The target was a Mycobacteriaceae protein containing an RNA polymerase sigma factor 70 region 4 type 2 domain.

Target sequence: MDSGKPAADRETMAGAPRHLAPGRAAVAAALTQLPVEQRDLLRRAYYDGWSTQQIAADLEMAEVSVKTQLHYALRALQQGLQSVRTLP

Starting minibinder sequence: PNRNRPMRRYLRRQLRPIFKKELLSKKERIKEVLGVDDEKALKLIDEIVESMLDFFDEYIKMMA

Predicted complex (target, then binder):
């Protein structure tokens, strides 16, 4: 039953050289498996460029707690990569 | 423009060994699937890791 694939999957796979596609799929899967709070921390720090102080103020957390949660997000990402099965 | 590069640079530096460790753990499968020797497999792993880092940058942007 191959006709049920979403268009988004097609675009992701078509946009990468063949030997690079499995690594890209693994990153997507690992990020999708992260709890939404941990993905949000990574996005704020990595893409939005927020400092740990800015994140702490927004989430009403101690800054050390934000640093700890970023560490846990990286560990969770690593564990997610280990659990992602080989794509196709 | 995005001027807050220090956290991105820091996190990229943390992600690279995470990605590389995972791919190194699959090196023998990579050699088998692609029909390459050890030296080529390690070179391909480095290429794949850099692609994963670049893709991480793009994918986390799309999650916004």
């Amino acid at each position: 039953m191959d006709s049920g694939k979403p268009a988004a999957d097609r675009e992701t796979m078509a946009g990468a050289p063949r030997h690079l596609a499995p690594g890209r799929a693994a990153v997507a899967a690992a990020l999708t498996q992260l709890p939404v709070e941990q993905r949000d921390l990574l996005r704020r720090a990595y893409y939005d460029g927020w400092s740990t102080q800015q994140i702490a103020a927004d989430l009403e957390m101690a800054e050390v707690s934000v640093k700890t949660q970023l560490h846990y997000a990286l560990r969770a990402l690593q564990q997610g990569l280990q659990s992602v099965r080989t794509l196709p | 423009p995005n001027r807050n590069r220090p956290m991105r640079r820091y996190l990229r530096r943390q992600l690279r060994p995470i990605f590389k460790k995972e791919l190194l753990s699959k090196k023998e499968r990579i050699k088998e699937v692609l029909g390459v020797d050890d030296e080529k497999a390690l070179k391909l792993i480095d290429e794949i890791v850099e692609s994963m880092l670049d893709f991480f940058d793009e994918y986390i942007k799309m999650m916004a």

All structures were predicted, and each outcome was computed by comparing the modelled interfaces rather than measured.

The first design changed Ile48 to Met in the binder's second helix, and predicted binding was stronger. Both side chains rested against target Leu20, while a distant binder residue, Arg5, gained a hydrogen bond to the backbone of target Tyr46. The flexible, unbranched methionine may have fitted this surface more easily, although the local contacts did not show why. Met48 was carried into the working design.

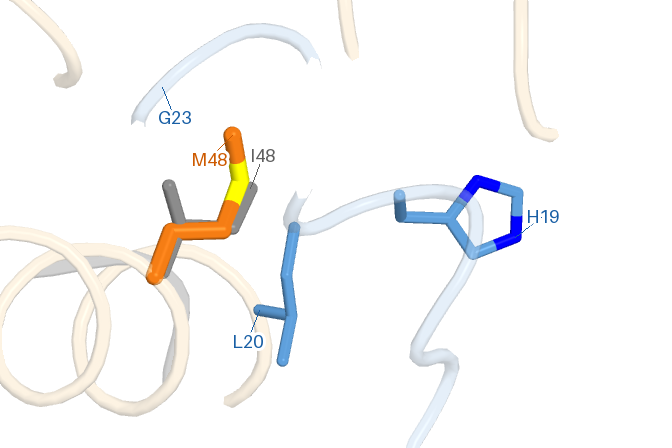
Ile48 to Met, with the old side chain in gray, the new one in orange, and target His19, Leu20 and Gly23 in blue. Each close-up shows one of several predicted models, with close polar atoms joined by dashes; the text goes by what most predictions agree on, which may be fewer bonds.

Lys61 to Glu, near the end of the same helix, scored below the working design. The glutamate kept the lysine's contact with target Tyr47 and added a hydrogen bond to it, but binder Arg5 lost its bond to the target Tyr46 backbone and touched target Gly49. These contacts did not clearly explain the cost of reversing the charge, and Lys61 was retained.

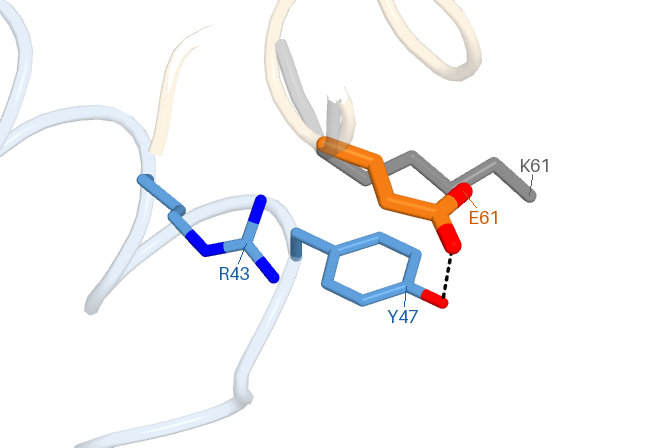
Lys61 to Glu, beside target Arg43 and Tyr47.

Ser51 to Trp, in the middle of the second helix, was disfavored by the calculation. The serine had touched target Leu20 and formed a hydrogen bond with target Arg24. Tryptophan kept the first contact and reached target Pro17, but gave up the bond. Binder Phe19 and Met52 also parted from target Val27 and Gly23, respectively, suggesting that the large ring disturbed the surrounding packing. The serine stayed.

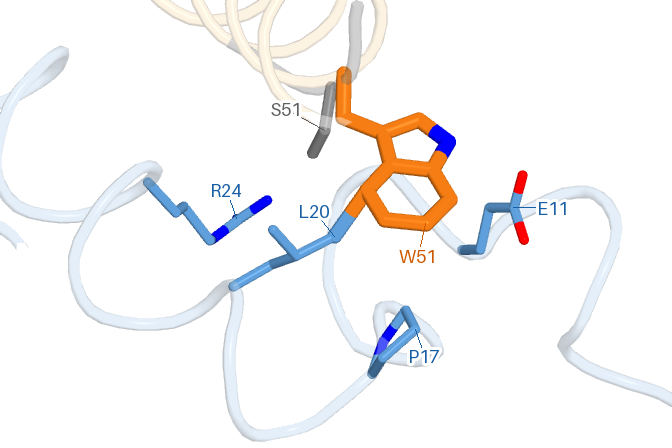
Ser51 to Trp, with target Glu11, Pro17, Leu20 and Arg24.

In the binder's N-terminal loop, Arg5 to Leu left predicted binding about the same. Arginine had donated hydrogen bonds to the backbone of target Tyr46 and Tyr47, whereas leucine simply lay against target Gly49. Those bonds apparently added little, as often happens where water competes for the same groups. The substitution was not kept.

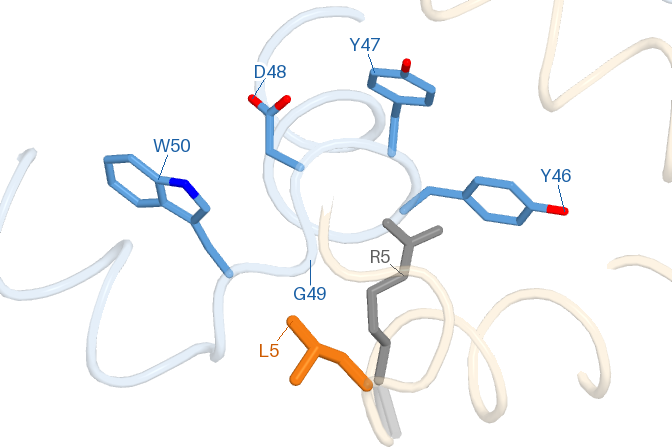
Arg5 to Leu, alongside the target segment from Tyr46 to Trp50.

Arg12 to Val, in the first helix, was predicted to be harmless but brought no gain. A hydrogen bond to target Tyr46 gave way to a nonpolar contact with the same residue. Either the bond was dispensable or the compact valine made up for it, and the working design kept its arginine.

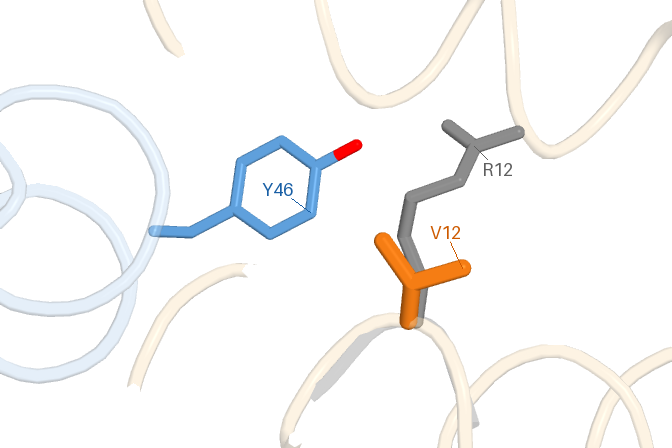
Arg12 to Val, next to target Tyr46.

With Leu34 to Tyr, at the far end of the first helix, predicted binding was much stronger. Tyrosine lay against target His19, as leucine had, and binder Met48 now touched that histidine too. An aromatic ring offers histidine a broad, flat partner, so closer packing around His19 was a plausible cause, though the change in contacts was modest for so large a gain. Tyr34 joined Met48 in the working design.

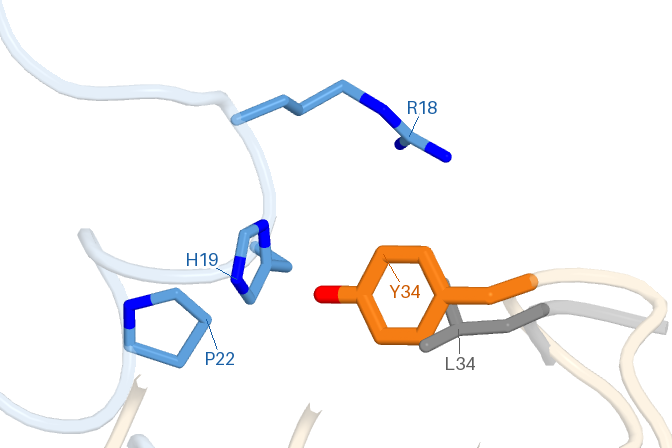
Leu34 to Tyr, with target Arg18, His19 and Pro22.

Arg8 to Phe, early in the first helix, scored level with the working design. Both side chains leaned on target Tyr46. An arginine and a phenyl ring can each cover part of a tyrosine, and here neither seemed to do so better. Arg8 remained.

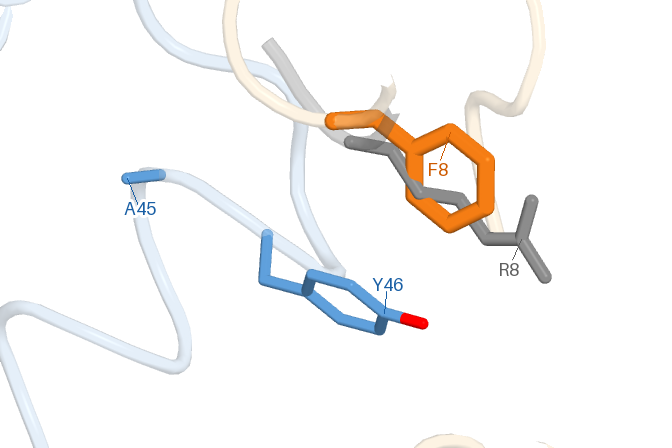
Arg8 to Phe, beside target Ala45 and Tyr46.

Phe55 to Ala, in the second helix, was favored by the calculation. The phenylalanine had spanned target Arg24, Val27 and Ala28, and alanine still touched the first two. With the ring gone, target Arg24 gained a salt bridge to binder Glu58 and a hydrogen bond to the backbone of binder Ser51. Packing also shifted farther along, where binder Tyr59 and Ile60 lost contact with target Leu31 and Ile60 met target Tyr46. The ring had probably kept the target's arginine from polar partners worth more than the surface it covered. Ala55 was carried forward.

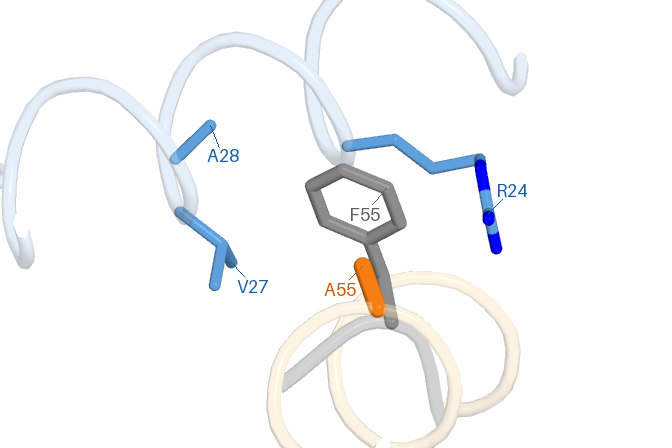
Phe55 to Ala, facing target Arg24, Val27 and Ala28.

Back in the first helix, Arg12 to Phe was predicted to be harmful. The ring touched target Tyr46 without the arginine's hydrogen bond, but valine had lost that bond at no cost in an earlier working design. Bulk was therefore a likelier cause, consistent with signs of repacking: binder Leu11 reached target Leu42, while binder Phe56 came away from target Val27. The substitution was set aside.

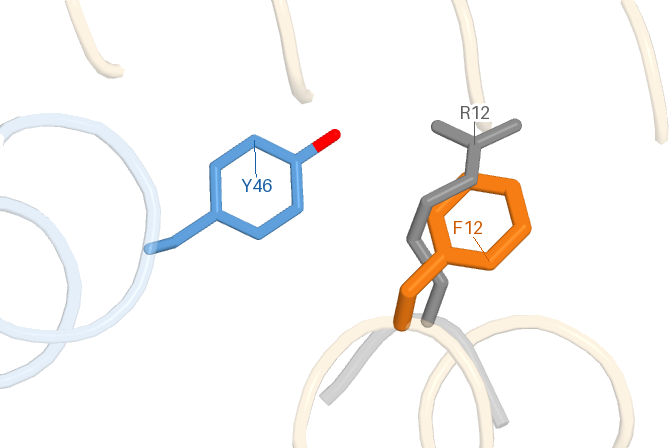
Arg12 to Phe, shown with target Tyr46.

Ser51 to Glu, in the second helix, made no appreciable difference to predicted binding. Glutamate preserved the contacts with target Leu20 and Arg24 and replaced the hydrogen bonds to that arginine with a salt bridge. Read alongside the tryptophan design, this suggested that the position needed a polar partner for Arg24, whether neutral or acidic. Ser51 was retained.

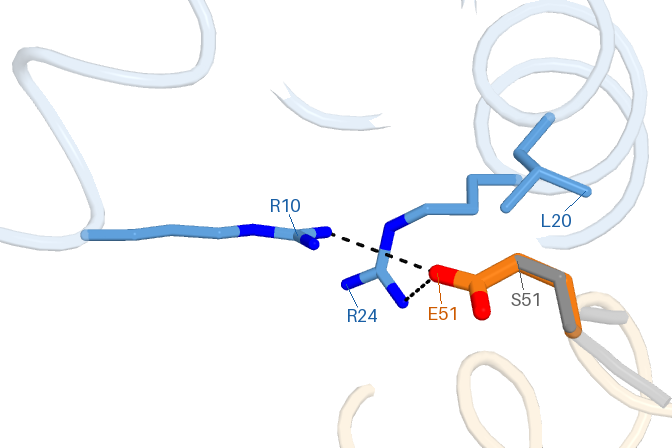
Ser51 to Glu, with target Arg10, Leu20 and Arg24.

The calculation was indifferent to Leu44 to Val, early in the second helix. The shorter side chain still reached target His19, and binder Met63 lost a distant contact with target Ala28 without evident cost. Leucine's extra length seemed unnecessary, but the working design was left as it stood.

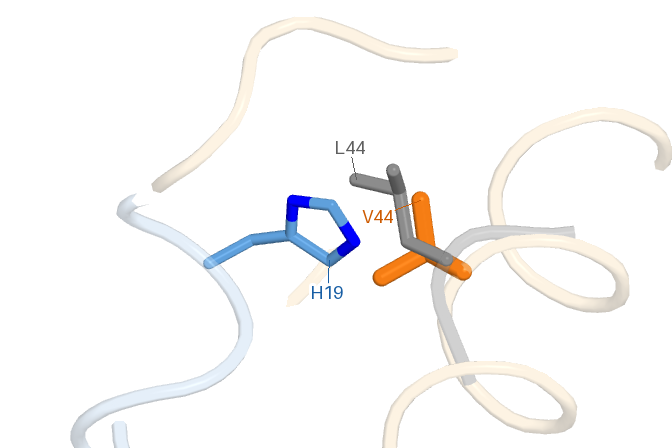
Leu44 to Val, next to target His19.

At the binder's C-terminus, Ala64 to Gln scored about the same as the working design. Alanine had rested on target Arg43, whereas glutamine found no lasting partner on the target. The terminal contact thus appeared to matter little, and the substitution was not adopted.

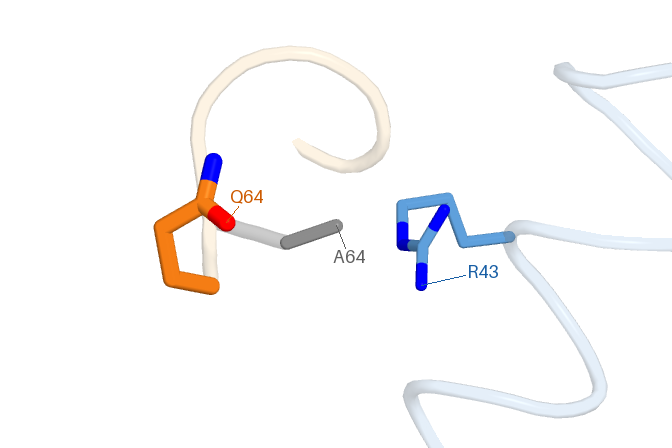
Ala64 to Gln, shown with target Arg43.

Met52 to Glu, in the middle of the second helix, made predicted binding much weaker. Methionine had covered target Gly23 and Val27, but glutamate touched only the glycine, and the binder shifted on the target. Binder Tyr34 moved from target His19 to Leu20, while binder Glu22 and Arg29 lost target Gln82 and Pro88, respectively. A carboxylate is costly to strip of water against a nonpolar surface, which probably drove the rearrangement. Met52 was kept.

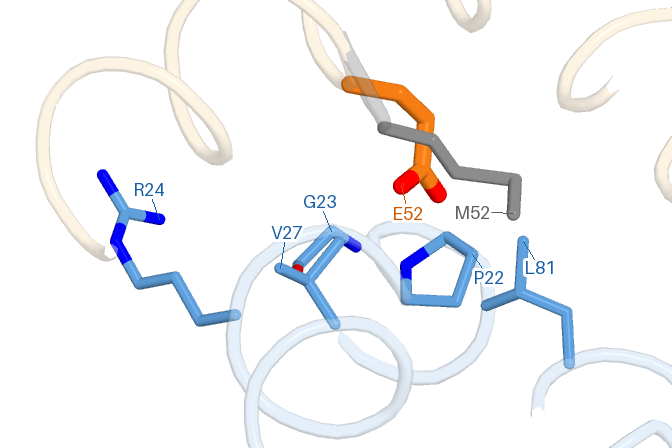
Met52 to Glu, among target Pro22, Gly23, Arg24, Val27 and Leu81.

Ala64 to Glu was predicted to be neither helpful nor harmful. Despite their opposite charges, the glutamate only grazed target Arg43, on which alanine had rested. A chain end may be too mobile to hold an ion pair, and the result agreed with the tolerance shown for glutamine. Ala64 stayed.

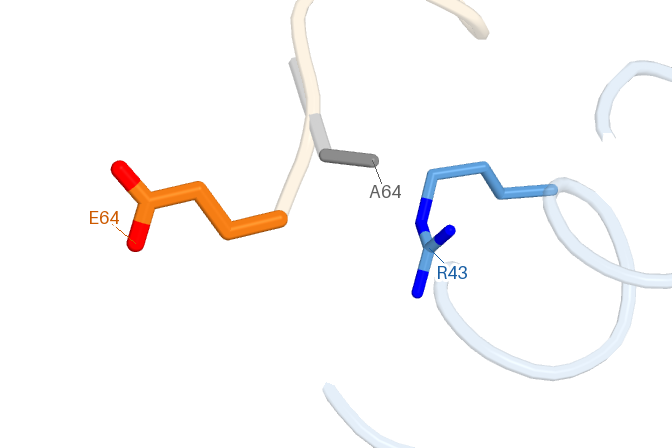
Ala64 to Glu, shown with target Arg43.

Met48 to Leu, in the second helix, scored below the working design. Methionine by now lay against target His19, whereas leucine settled on target Leu20, and binder Ser51 lost a hydrogen bond to target Arg24. Both isoleucine and leucine had thus ranked beneath methionine, suggesting that an unbranched shape mattered here beyond hydrophobicity alone. Met48 remained.

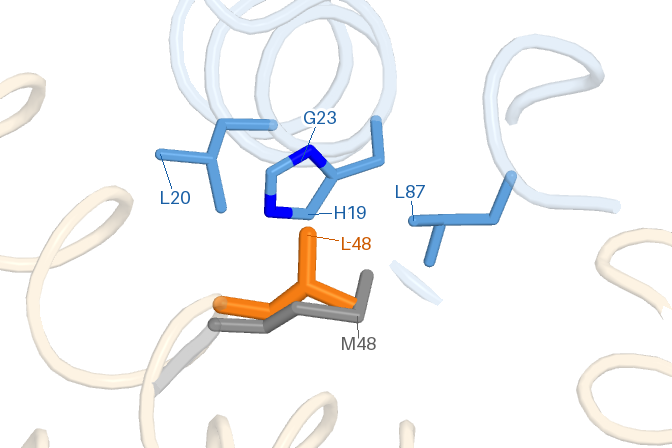
Met48 to Leu, with target His19, Leu20, Gly23 and Leu87.

Predicted binding was essentially unchanged by Lys26 to Leu in the first helix. Either residue contacted target Leu87, presumably because the hydrocarbon stem of lysine served as well as a leucine. Elsewhere, binder Glu22 gained a hydrogen bond to target Gln82 and binder Ala64 left target Arg43. The substitution was not carried forward.

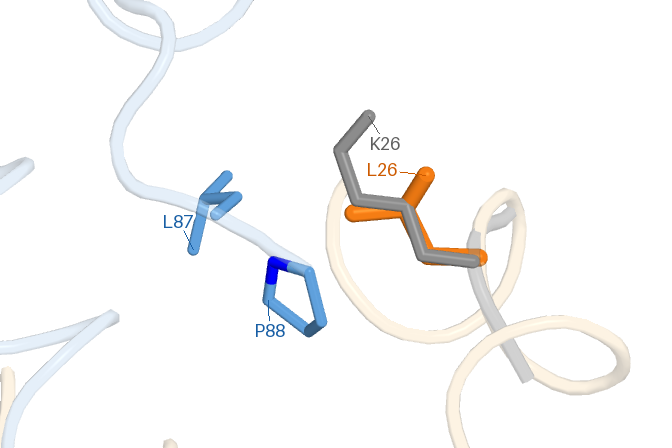
Lys26 to Leu, beside target Leu87 and Pro88.

Leu23 to Lys, one turn earlier in that helix, was strongly disfavored by the calculation. Leucine had made only marginal contact with target Leu87, yet with lysine the binder could no longer be placed reliably on the target. So slight a contact did not explain the loss. Leu23 may instead have supported the packing between the binder's own helices, where a charge would be poorly accommodated. The leucine was retained.

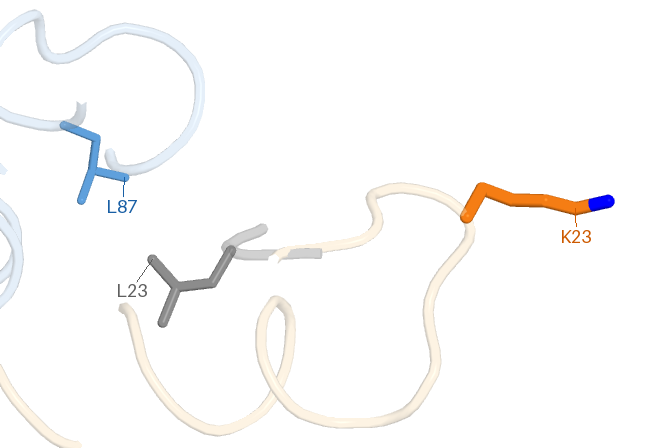
Leu23 to Lys near target Leu87, with the variant superimposed on the pose of the working design.

The best design overall combined Ile48 to Met, Leu34 to Tyr and Phe55 to Ala. It scored far above the starting design, and its interface was predicted with confidence.

Final minibinder sequence: PNRNRPMRRYLRRQLRPIFKKELLSKKERIKEVYGVDDEKALKLIDEMVESMLDAFDEYIKMMA

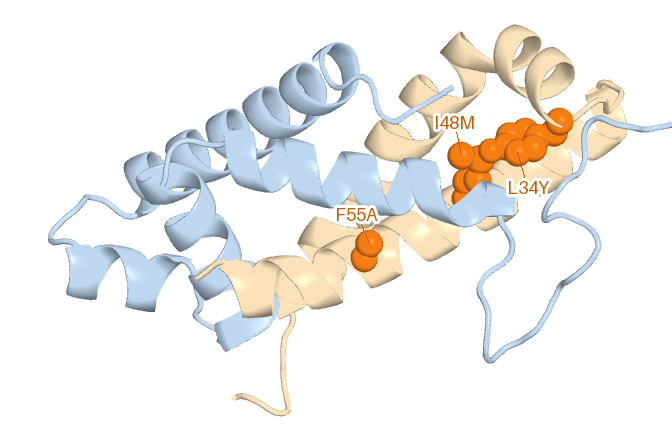
The final complex, with the target in pale blue, the binder in pale orange, and the substituted binder side chains Tyr34, Met48 and Ala55 as orange spheres.

Taken together, the predictions favored a binder with a nonpolar center. Binder Met52 covered target Gly23 and Val27, and the binder's Leu11, Leu15, Phe19, Phe56 and Ile60 extended the packing across target Leu31, Leu42, Tyr46, Leu74, Leu77 and Leu81, although those five positions were never varied. Around target His19, the calculation preferred an aromatic tyrosine at binder position 34 and a flexible methionine at 48. Around target Arg24, it preferred room and polar partners: a small residue at binder position 55, serine or glutamate at 51, and Glu58 within reach of a salt bridge.

Binder positions 5, 8, 26, 44 and 64 tolerated the substitutions tried, and position 12 accepted arginine or valine. The predictions argued against bulky rings at binder positions 12, 51 and 55, branched side chains at 48, and glutamate in place of Lys61. They argued most strongly against replacing the binder's hydrophobic Met52 or Leu23 with a charged residue.